Engineer: The target is an anti-sigma factor antagonist from Pseudomonadota: MSVSIHTQTQGQIAKIKLKGRFNFSAHREFRDAYTSALTDAQVKSFEIDMQDVDYIDSSALGMLLLLKERADAERKEIQIVRCSPVVLDVFKVANFKNLFKIS

The starting antibody Fv, numbered sequentially along each chain, is: VH: EVKLQESGPSLVKPSQTLSLTCSVTGDSVSLDYWSWIRQFPGNRLEYMGFVFHLGYTFYNPSLKSRISITRDTSKNQYYLDLNSVTTEDTAVYYCANGFGDYWGQGTTVTVSS VL: DIELTQSPATLSVTPGNSVSISCRASQSVQLNSEKNALFWYQQKSHESPRLLIKYANQLESGIPSRFSGSGSGTDFTLSINSVETEDLAVYFCQQGLNELWTFGGGTKLEIK

Folding the sequences together gives this model.
Amino acid sequence: MSVSIHTQTQGQIAKIKLKGRFNFSAHREFRDAYTSALTDAQVKSFEIDMQDVDYIDSSALGMLLLLKERADAERKEIQIVRCSPVVLDVFKVANFKNLFKIS
Amino acid sequence: EVKLQESGPSLVKPSQTLSLTCSVTGDSVSLDYWSWIRQFPGNRLEYMGFVFHLGYTFYNPSLKSRISITRDTSKNQYYLDLNSVTTEDTAVYYCANGFGDYWGQGTTVTVSS
Amino acid sequence: DIELTQSPATLSVTPGNSVSISCRASQSVQLNSEKNALFWYQQKSHESPRLLIKYANQLESGIPSRFSGSGSGTDFTLSINSVETEDLAVYFCQQGLNELWTFGGGTKLEIK
Repeated sequence: MSVSIHTQTQGQIAKIKLKGRFNFSAHREFRDAYTSALTDAQVKSFEIDMQDVDYIDSSALGMLLLLKERADAERKEIQIVRCSPVVLDVFKVANFKNLFKIS
Repeated sequence: EVKLQESGPSLVKPSQTLSLTCSVTGDSVSLDYWSWIRQFPGNRLEYMGFVFHLGYTFYNPSLKSRISITRDTSKNQYYLDLNSVTTEDTAVYYCANGFGDYWGQGTTVTVSS
Repeated sequence: DIELTQSPATLSVTPGNSVSISCRASQSVQLNSEKNALFWYQQKSHESPRLLIKYANQLESGIPSRFSGSGSGTDFTLSINSVETEDLAVYFCQQGLNELWTFGGGTKLEIK
């Protein structure tokens, strides 16, 4: 089953929680999850919660990079939080700490 | 508003390479998935593949040995190359974004001697 | 490949009547607990396909409310309530569960 995506805006933060396998099947839903927040002037940052992500591949990395490029154009920050050790290792190999605040 | 426009030859001989260009305006080709879809006589639609950020591609397995989809971000264009065509490749070729909400008008390609 | 079978292949209808078009998938196209990766397109003569319905039941912006979609898993329906003459077209279902999209064979809607 593909990743489940849940969104909530709290104050100036657009929160996106991912559950399951973050792969290509999620690309339309992931774009839909962030699109309105990109142009919402009250939103200053994104928080991508990966606590329940147990798989991530190169297409999902591309989706995160695409969000980064779009958020930069709107001067919005992104942080990725609560990653498992396996996901953190993937991000380390991809040099994601140079692009995202990861905690 | 995103607009896509196909261009290329309308007639290609068997065994040659079919090369098409999609010109994109209203969005950057670096910021989406960009697809090719074709429609055969009799209306059947076939998804050919896409190119995405970082050069990630997907090709329909039925075409994998013959197809290449590439992009040029400086021209805001992406391309289809289909090698070794036969009359079975006669179709209307569409470019579209990866979400299917923007399509070009299509270009008819006939493969004939 | 996930095969999509549409029925019927052709419909004839008098304006004002309602129609339903069926799409059956060879395997589930359920994306997650809330959504199905099933999409409906309209294609008028000499035009490219136009997206009508996303995720089986979500009306695309700008599409008249007489169009609706339903179903889940493997069985899906496009409904057109009170058909208008401008609805003359071929209608396709499309699944996008994975990278390889597949399309139904199309349903031609004819106006009597």

Analyst: All structures and binding effects here are computed, not measured.

Engineer: What's the effect of heavy F52I on binding?

Analyst: Negative, by prediction. Heavy F52, in CDR-H2, rests against G62 in a target helix, and with isoleucine there is no reliable pose. Glycine leaves the helix backbone exposed, and a flat ring probably covers it better than a branched side chain.

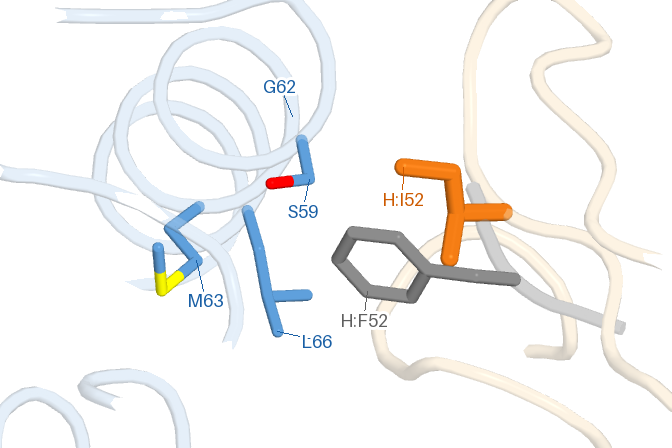
Heavy F52I near target G62, M63 and L66, with the old side chain gray, the new one orange and target residues blue. Here and below, any dashes link polar atoms that lie close in one sampled model; the description keeps to bonds found in a majority of the models.

Engineer: Can light N98D be regarded as beneficial for engaging the target?

Analyst: No, it is predicted to be inconsequential. Asparagine and aspartate both hydrogen-bond to target S25 from this CDR-L3 position. They are similar in shape and either can accept a bond from serine, which may explain the tie.

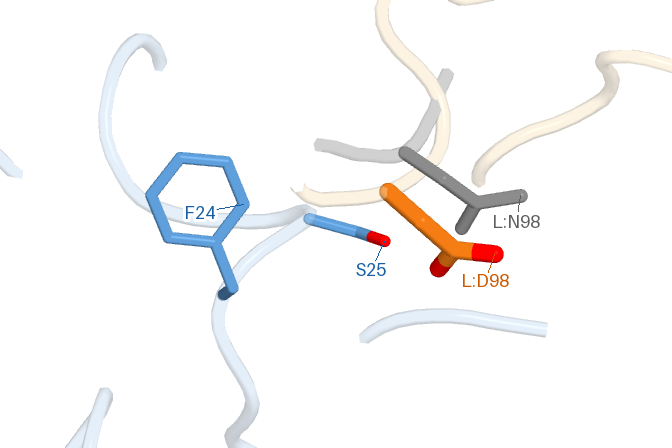
Light N98D beside target F24 and S25.

Engineer: Does light N32W help or hurt?

Analyst: It hurts the predicted binding badly. Light N32, in CDR-L1, donates a hydrogen bond to target E29. The tryptophan variant cannot be placed with confidence, so I can only infer that a bulky ring is a poor substitute for that small polar contact.

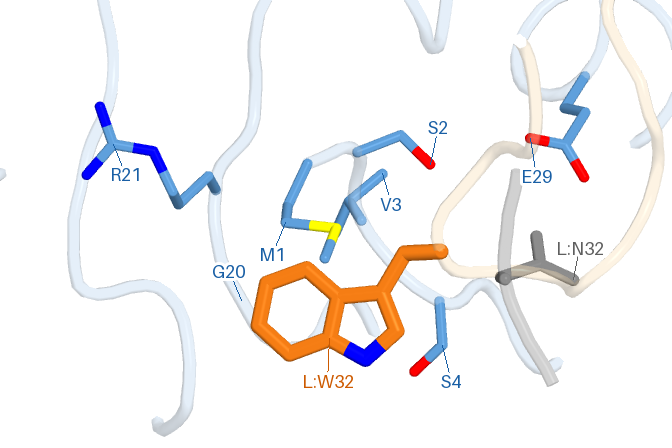
Light N32W with target E29, M1, S2 and nearby residues.

Engineer: How would you describe the impact of light Y55D?

Analyst: Negligible, most likely. In the model, this CDR-L2 tyrosine leans on target R28 and hydrogen-bonds to target D32 and the E29 backbone. Aspartate gives up those contacts and sits near the like charge of D32. The contacts don't explain why that costs so little.

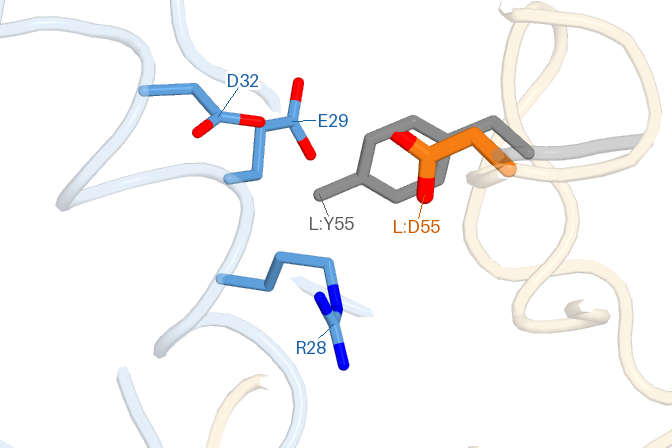
Light Y55D facing target R28, E29 and D32.

Engineer: Is complex formation favoured or disfavoured by heavy S30P?

Analyst: Disfavoured, the prediction says. Heavy S30, in CDR-H1, only grazes target L66 and E69, and the proline variant has no dependable pose. With so little contact to lose, the cause may be proline's constraint on the loop backbone.

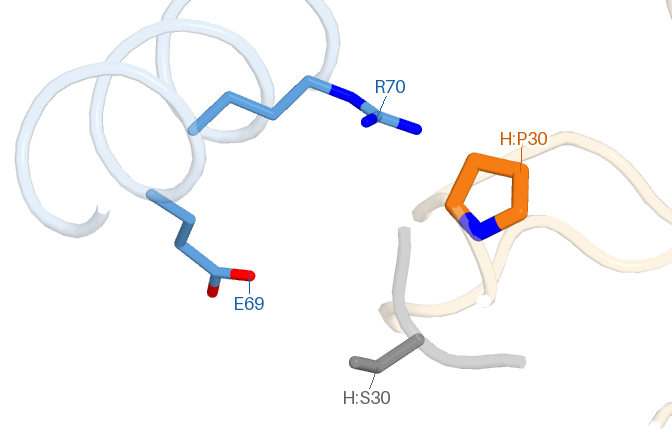
Heavy S30P, laid onto the earlier design's pose, near target E69 and R70.

Engineer: What's the effect of heavy F52Y?

Analyst: Positive, as modelled. Tyrosine keeps the ring against target G62, adds packing on L66 and hydrogen-bonds to the backbone of G62 and M63. Heavy H53 also gains contact with target E69. Keeping the ring while adding a polar tip seems to suit this exposed stretch of helix. This becomes the baseline.

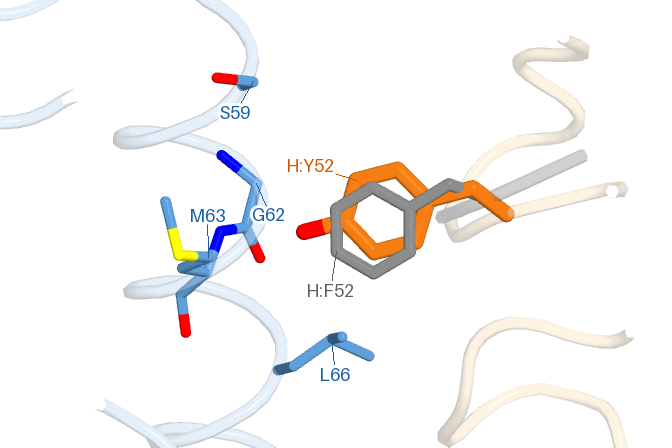
Heavy F52Y against target S59, G62, M63 and L66.

Engineer: Can heavy D27S be considered beneficial?

Analyst: Yes, it is predicted to be beneficial. Heavy D27 forms a salt bridge with target R70, whereas serine makes no lasting contact. However, heavy D32 takes over the bridge, and heavy L54 gains packing on target L65. CDR-H1 may sit better with R70 paired this way. The gain comes even though heavy Y52 loses its bonds to G62 and M63, so those seem dispensable. D27S joins the baseline.

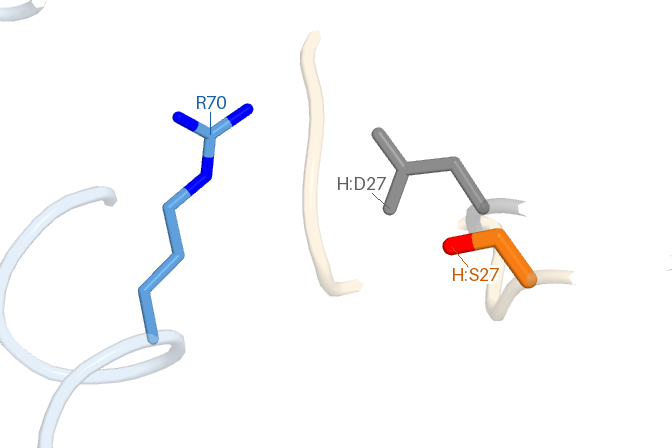
Heavy D27S near target R70.

Engineer: Does light G96D help or hurt?

Analyst: It helps, by prediction. Glycine at this CDR-L3 position has no stable contact. Aspartate lies against target H27 and R28, hydrogen-bonding to the histidine and forming a salt bridge with the arginine. Giving that basic patch an acidic partner is the likely benefit. Meanwhile heavy Y33 moves from target F24 and H27 toward G62, M63 and L66. The mutation is carried forward.

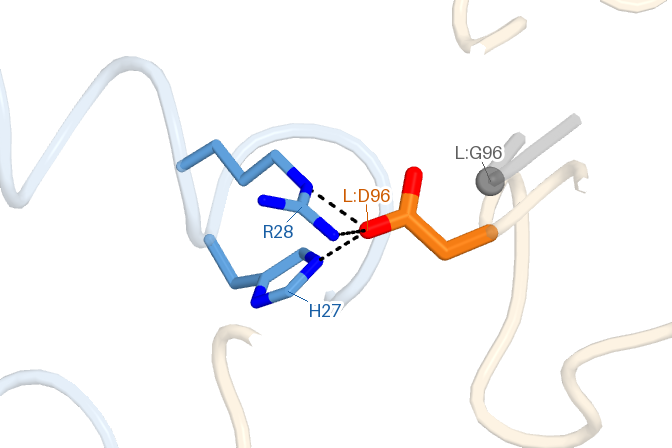
Light G96D beside target H27 and R28.

Engineer: How would you describe the impact of light L31E?

Analyst: Strongly negative, most likely. In the modelled baseline, this CDR-L1 leucine nestles against target S2 and S25 and makes a backbone-to-backbone hydrogen bond with S2. Glutamate only brushes those residues and M1. A charged side chain that prefers water probably fails to hold the loop against the target's N-terminus.

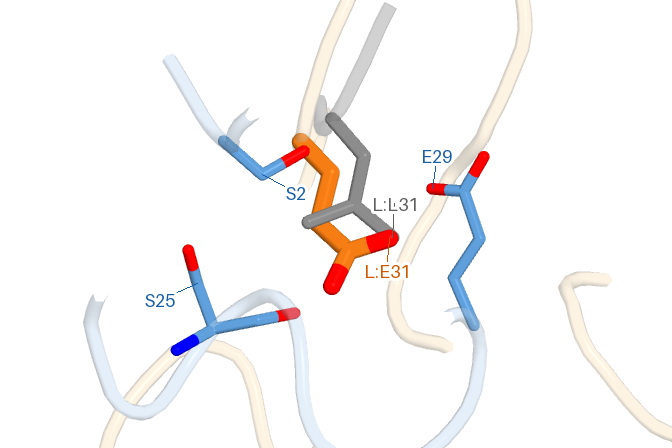
Light L31E among target S2, S25 and E29.

Engineer: Is complex formation favoured or disfavoured by heavy Y52D?

Analyst: Disfavoured, in the model. In the current baseline, the tyrosine covers target L65 and L66 and bonds to the L65 backbone. Aspartate keeps no consistent contact, and new backbone bonds from heavy H53 to the target don't make up for it. Taken with isoleucine, this suggests the position needs an aromatic ring.

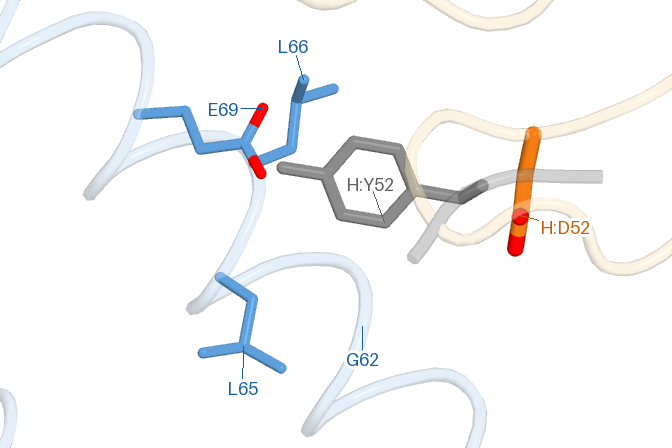
Heavy Y52D near target G62, L65, L66 and E69.

Engineer: What's the effect of heavy S30R together with light D96W?

Analyst: Very negative, as predicted. The arginine gains a salt bridge with target E69, which serine hardly reaches. The tryptophan still lies on target H27 and R28 but loses aspartate's hydrogen bond and salt bridge. Heavy Y52 also loses its hold on L65 and L66. Removing the charge opposite R28 is a plausible cause, but neither mutation is tested alone. The baseline stays.

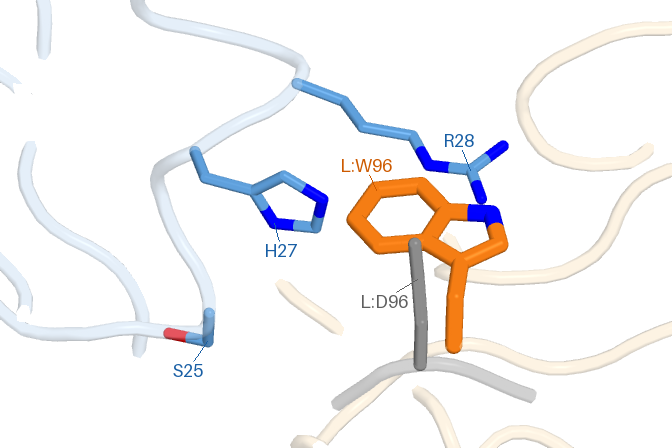
Light D96W beside target S25, H27 and R28.

Engineer: Can heavy S30D be regarded as beneficial?

Analyst: No, its predicted effect is inconsequential. Aspartate brings a negative charge near target E69, where serine makes only glancing contact. The position may be exposed enough for water to soften the repulsion, which would fit proline's problem lying in the backbone.

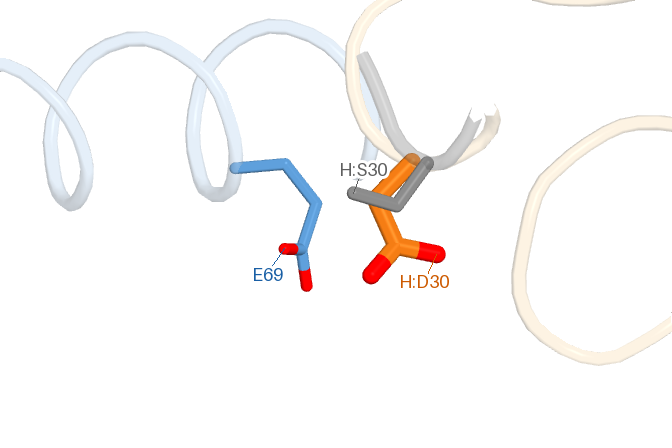
Heavy S30D near target E69.

Engineer: Do light L31Q and N32I together help or hurt?

Analyst: They hurt considerably, the prediction says. Glutamine lies against target E29, abandoning leucine's contacts with S2 and S25. Isoleucine loses asparagine's hydrogen bond to E29 and rests on M1 and S2. The two positions roughly trade partners. I can't divide the blame, though the earlier single mutations suggest both are sensitive.

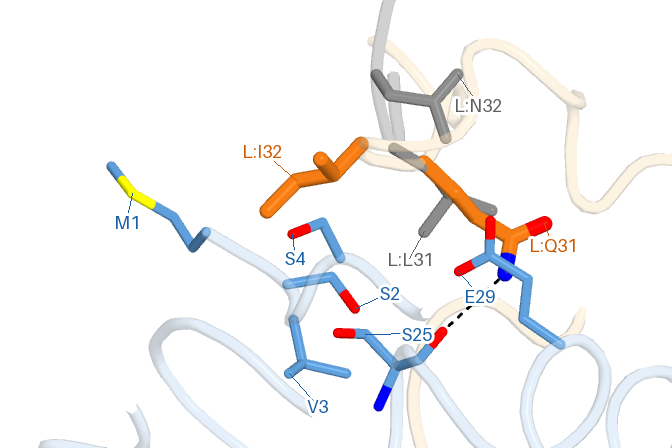
Light L31Q and N32I with target M1, S2, V3, S4, S25 and E29.

Engineer: How would you describe the impact of light L97I?

Analyst: Negligible, most likely. Both side chains only skim target F24 and S25 in the models, so this conservative CDR-L3 swap has little to alter. Light K35 loses a salt bridge with target E29 at no evident cost.

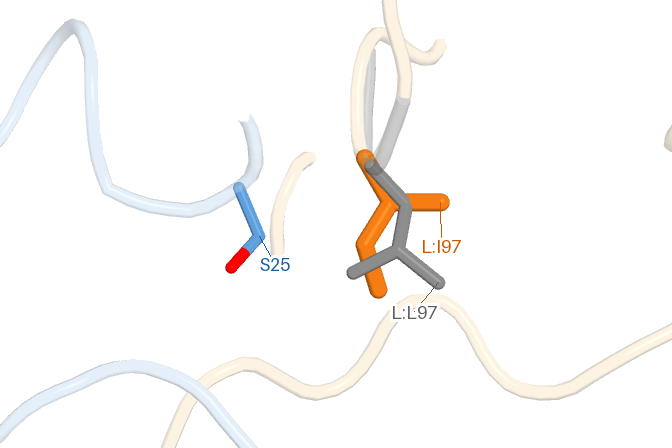
Light L97I near target S25.

Engineer: Is complex formation favoured or disfavoured by light Y55F?

Analyst: Neither; it is predicted to be about unchanged. Phenylalanine keeps the packing on target R28 and E29 but drops the hydrogen bonds to target D32 and the E29 backbone. Since aspartate is also tolerated, neither the hydroxyl nor the ring appears essential.

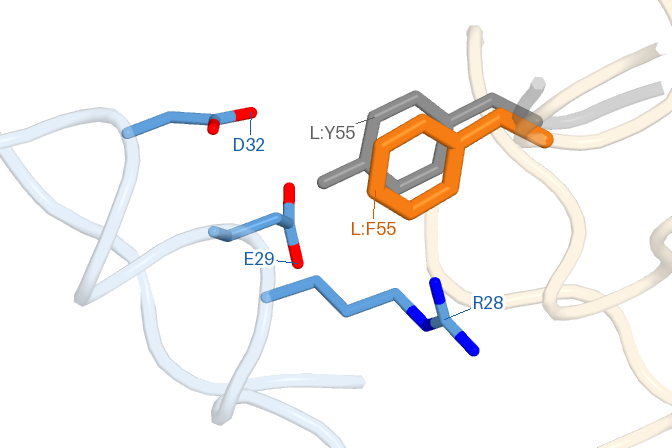
Light Y55F facing target R28, E29 and D32.

Engineer: What's the effect of heavy F99Y with light N98T?

Analyst: Positive, by prediction. In CDR-H3, tyrosine keeps phenylalanine's packing on target H27, R28, R31 and L66, and its backbone hydrogen bond with R28. At light 98, asparagine by now only grazes F24, as does threonine. Heavy Y33 returns to F24 and H27, but it also does that in trials with no gain. The contacts don't explain the improvement, and neither mutation can take sole credit. Both are kept.

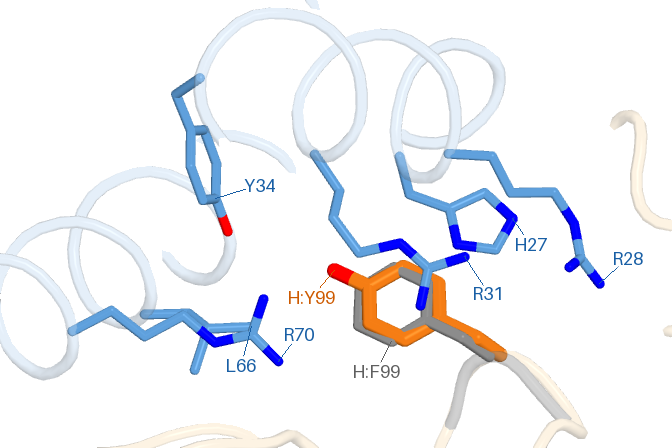
Heavy F99Y among target H27, R28, R31, Y34, L66 and R70.

Engineer: Which design comes out best overall?

Analyst: The one carrying heavy D27S, F52Y and F99Y with light G96D and N98T. Its interface is modelled confidently, and its predicted binding is far better than that of the start: VH: EVKLQESGPSLVKPSQTLSLTCSVTGSSVSLDYWSWIRQFPGNRLEYMGFVYHLGYTFYNPSLKSRISITRDTSKNQYYLDLNSVTTEDTAVYYCANGYGDYWGQGTTVTVSS VL: DIELTQSPATLSVTPGNSVSISCRASQSVQLNSEKNALFWYQQKSHESPRLLIKYANQLESGIPSRFSGSGSGTDFTLSINSVETEDLAVYFCQQDLTELWTFGGGTKLEIK

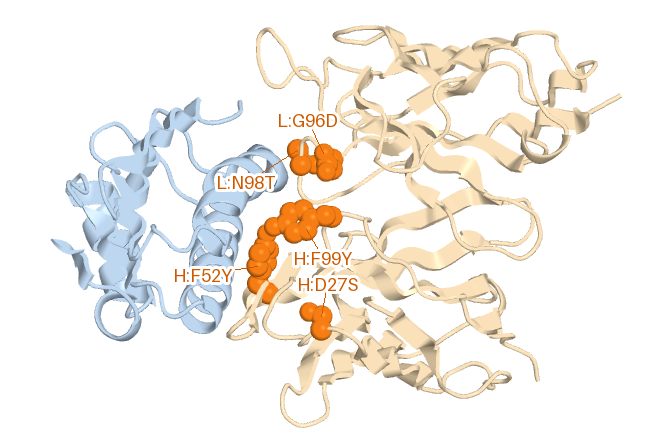
The whole final complex, with the target pale blue, the binder pale orange and side chains that differ from the start as orange spheres.

Engineer: So what does this target want from a binder?

Analyst: The predictions favour aromatic rings against its helices, with acidic partners for its arginines. Heavy 52 does best with tyrosine over target G62, M63 and L66, while heavy H53, L54 and Y56 cover L65. Heavy Y33 and F50 meet target F24, and an aromatic at heavy 99 spans H27, R28, R31 and L66. Light D96 pairs with R28, heavy D101 with R31, and heavy D32 with R70, where serine is preferred to a further aspartate at heavy 27. Several of these residues are never varied, so their role rests on modelled contacts alone.

In CDR-L1, the predictions favour keeping leucine at light 31 against target S2 and S25, and asparagine at light 32 for E29. Light 55, 97 and 98 tolerate the substitutions tried. They argue against isoleucine or aspartate at heavy 52, proline at heavy 30, glutamate at light 31 and tryptophan at light 32. The paired changes of heavy S30R with light D96W, and light L31Q with N32I, are also best avoided.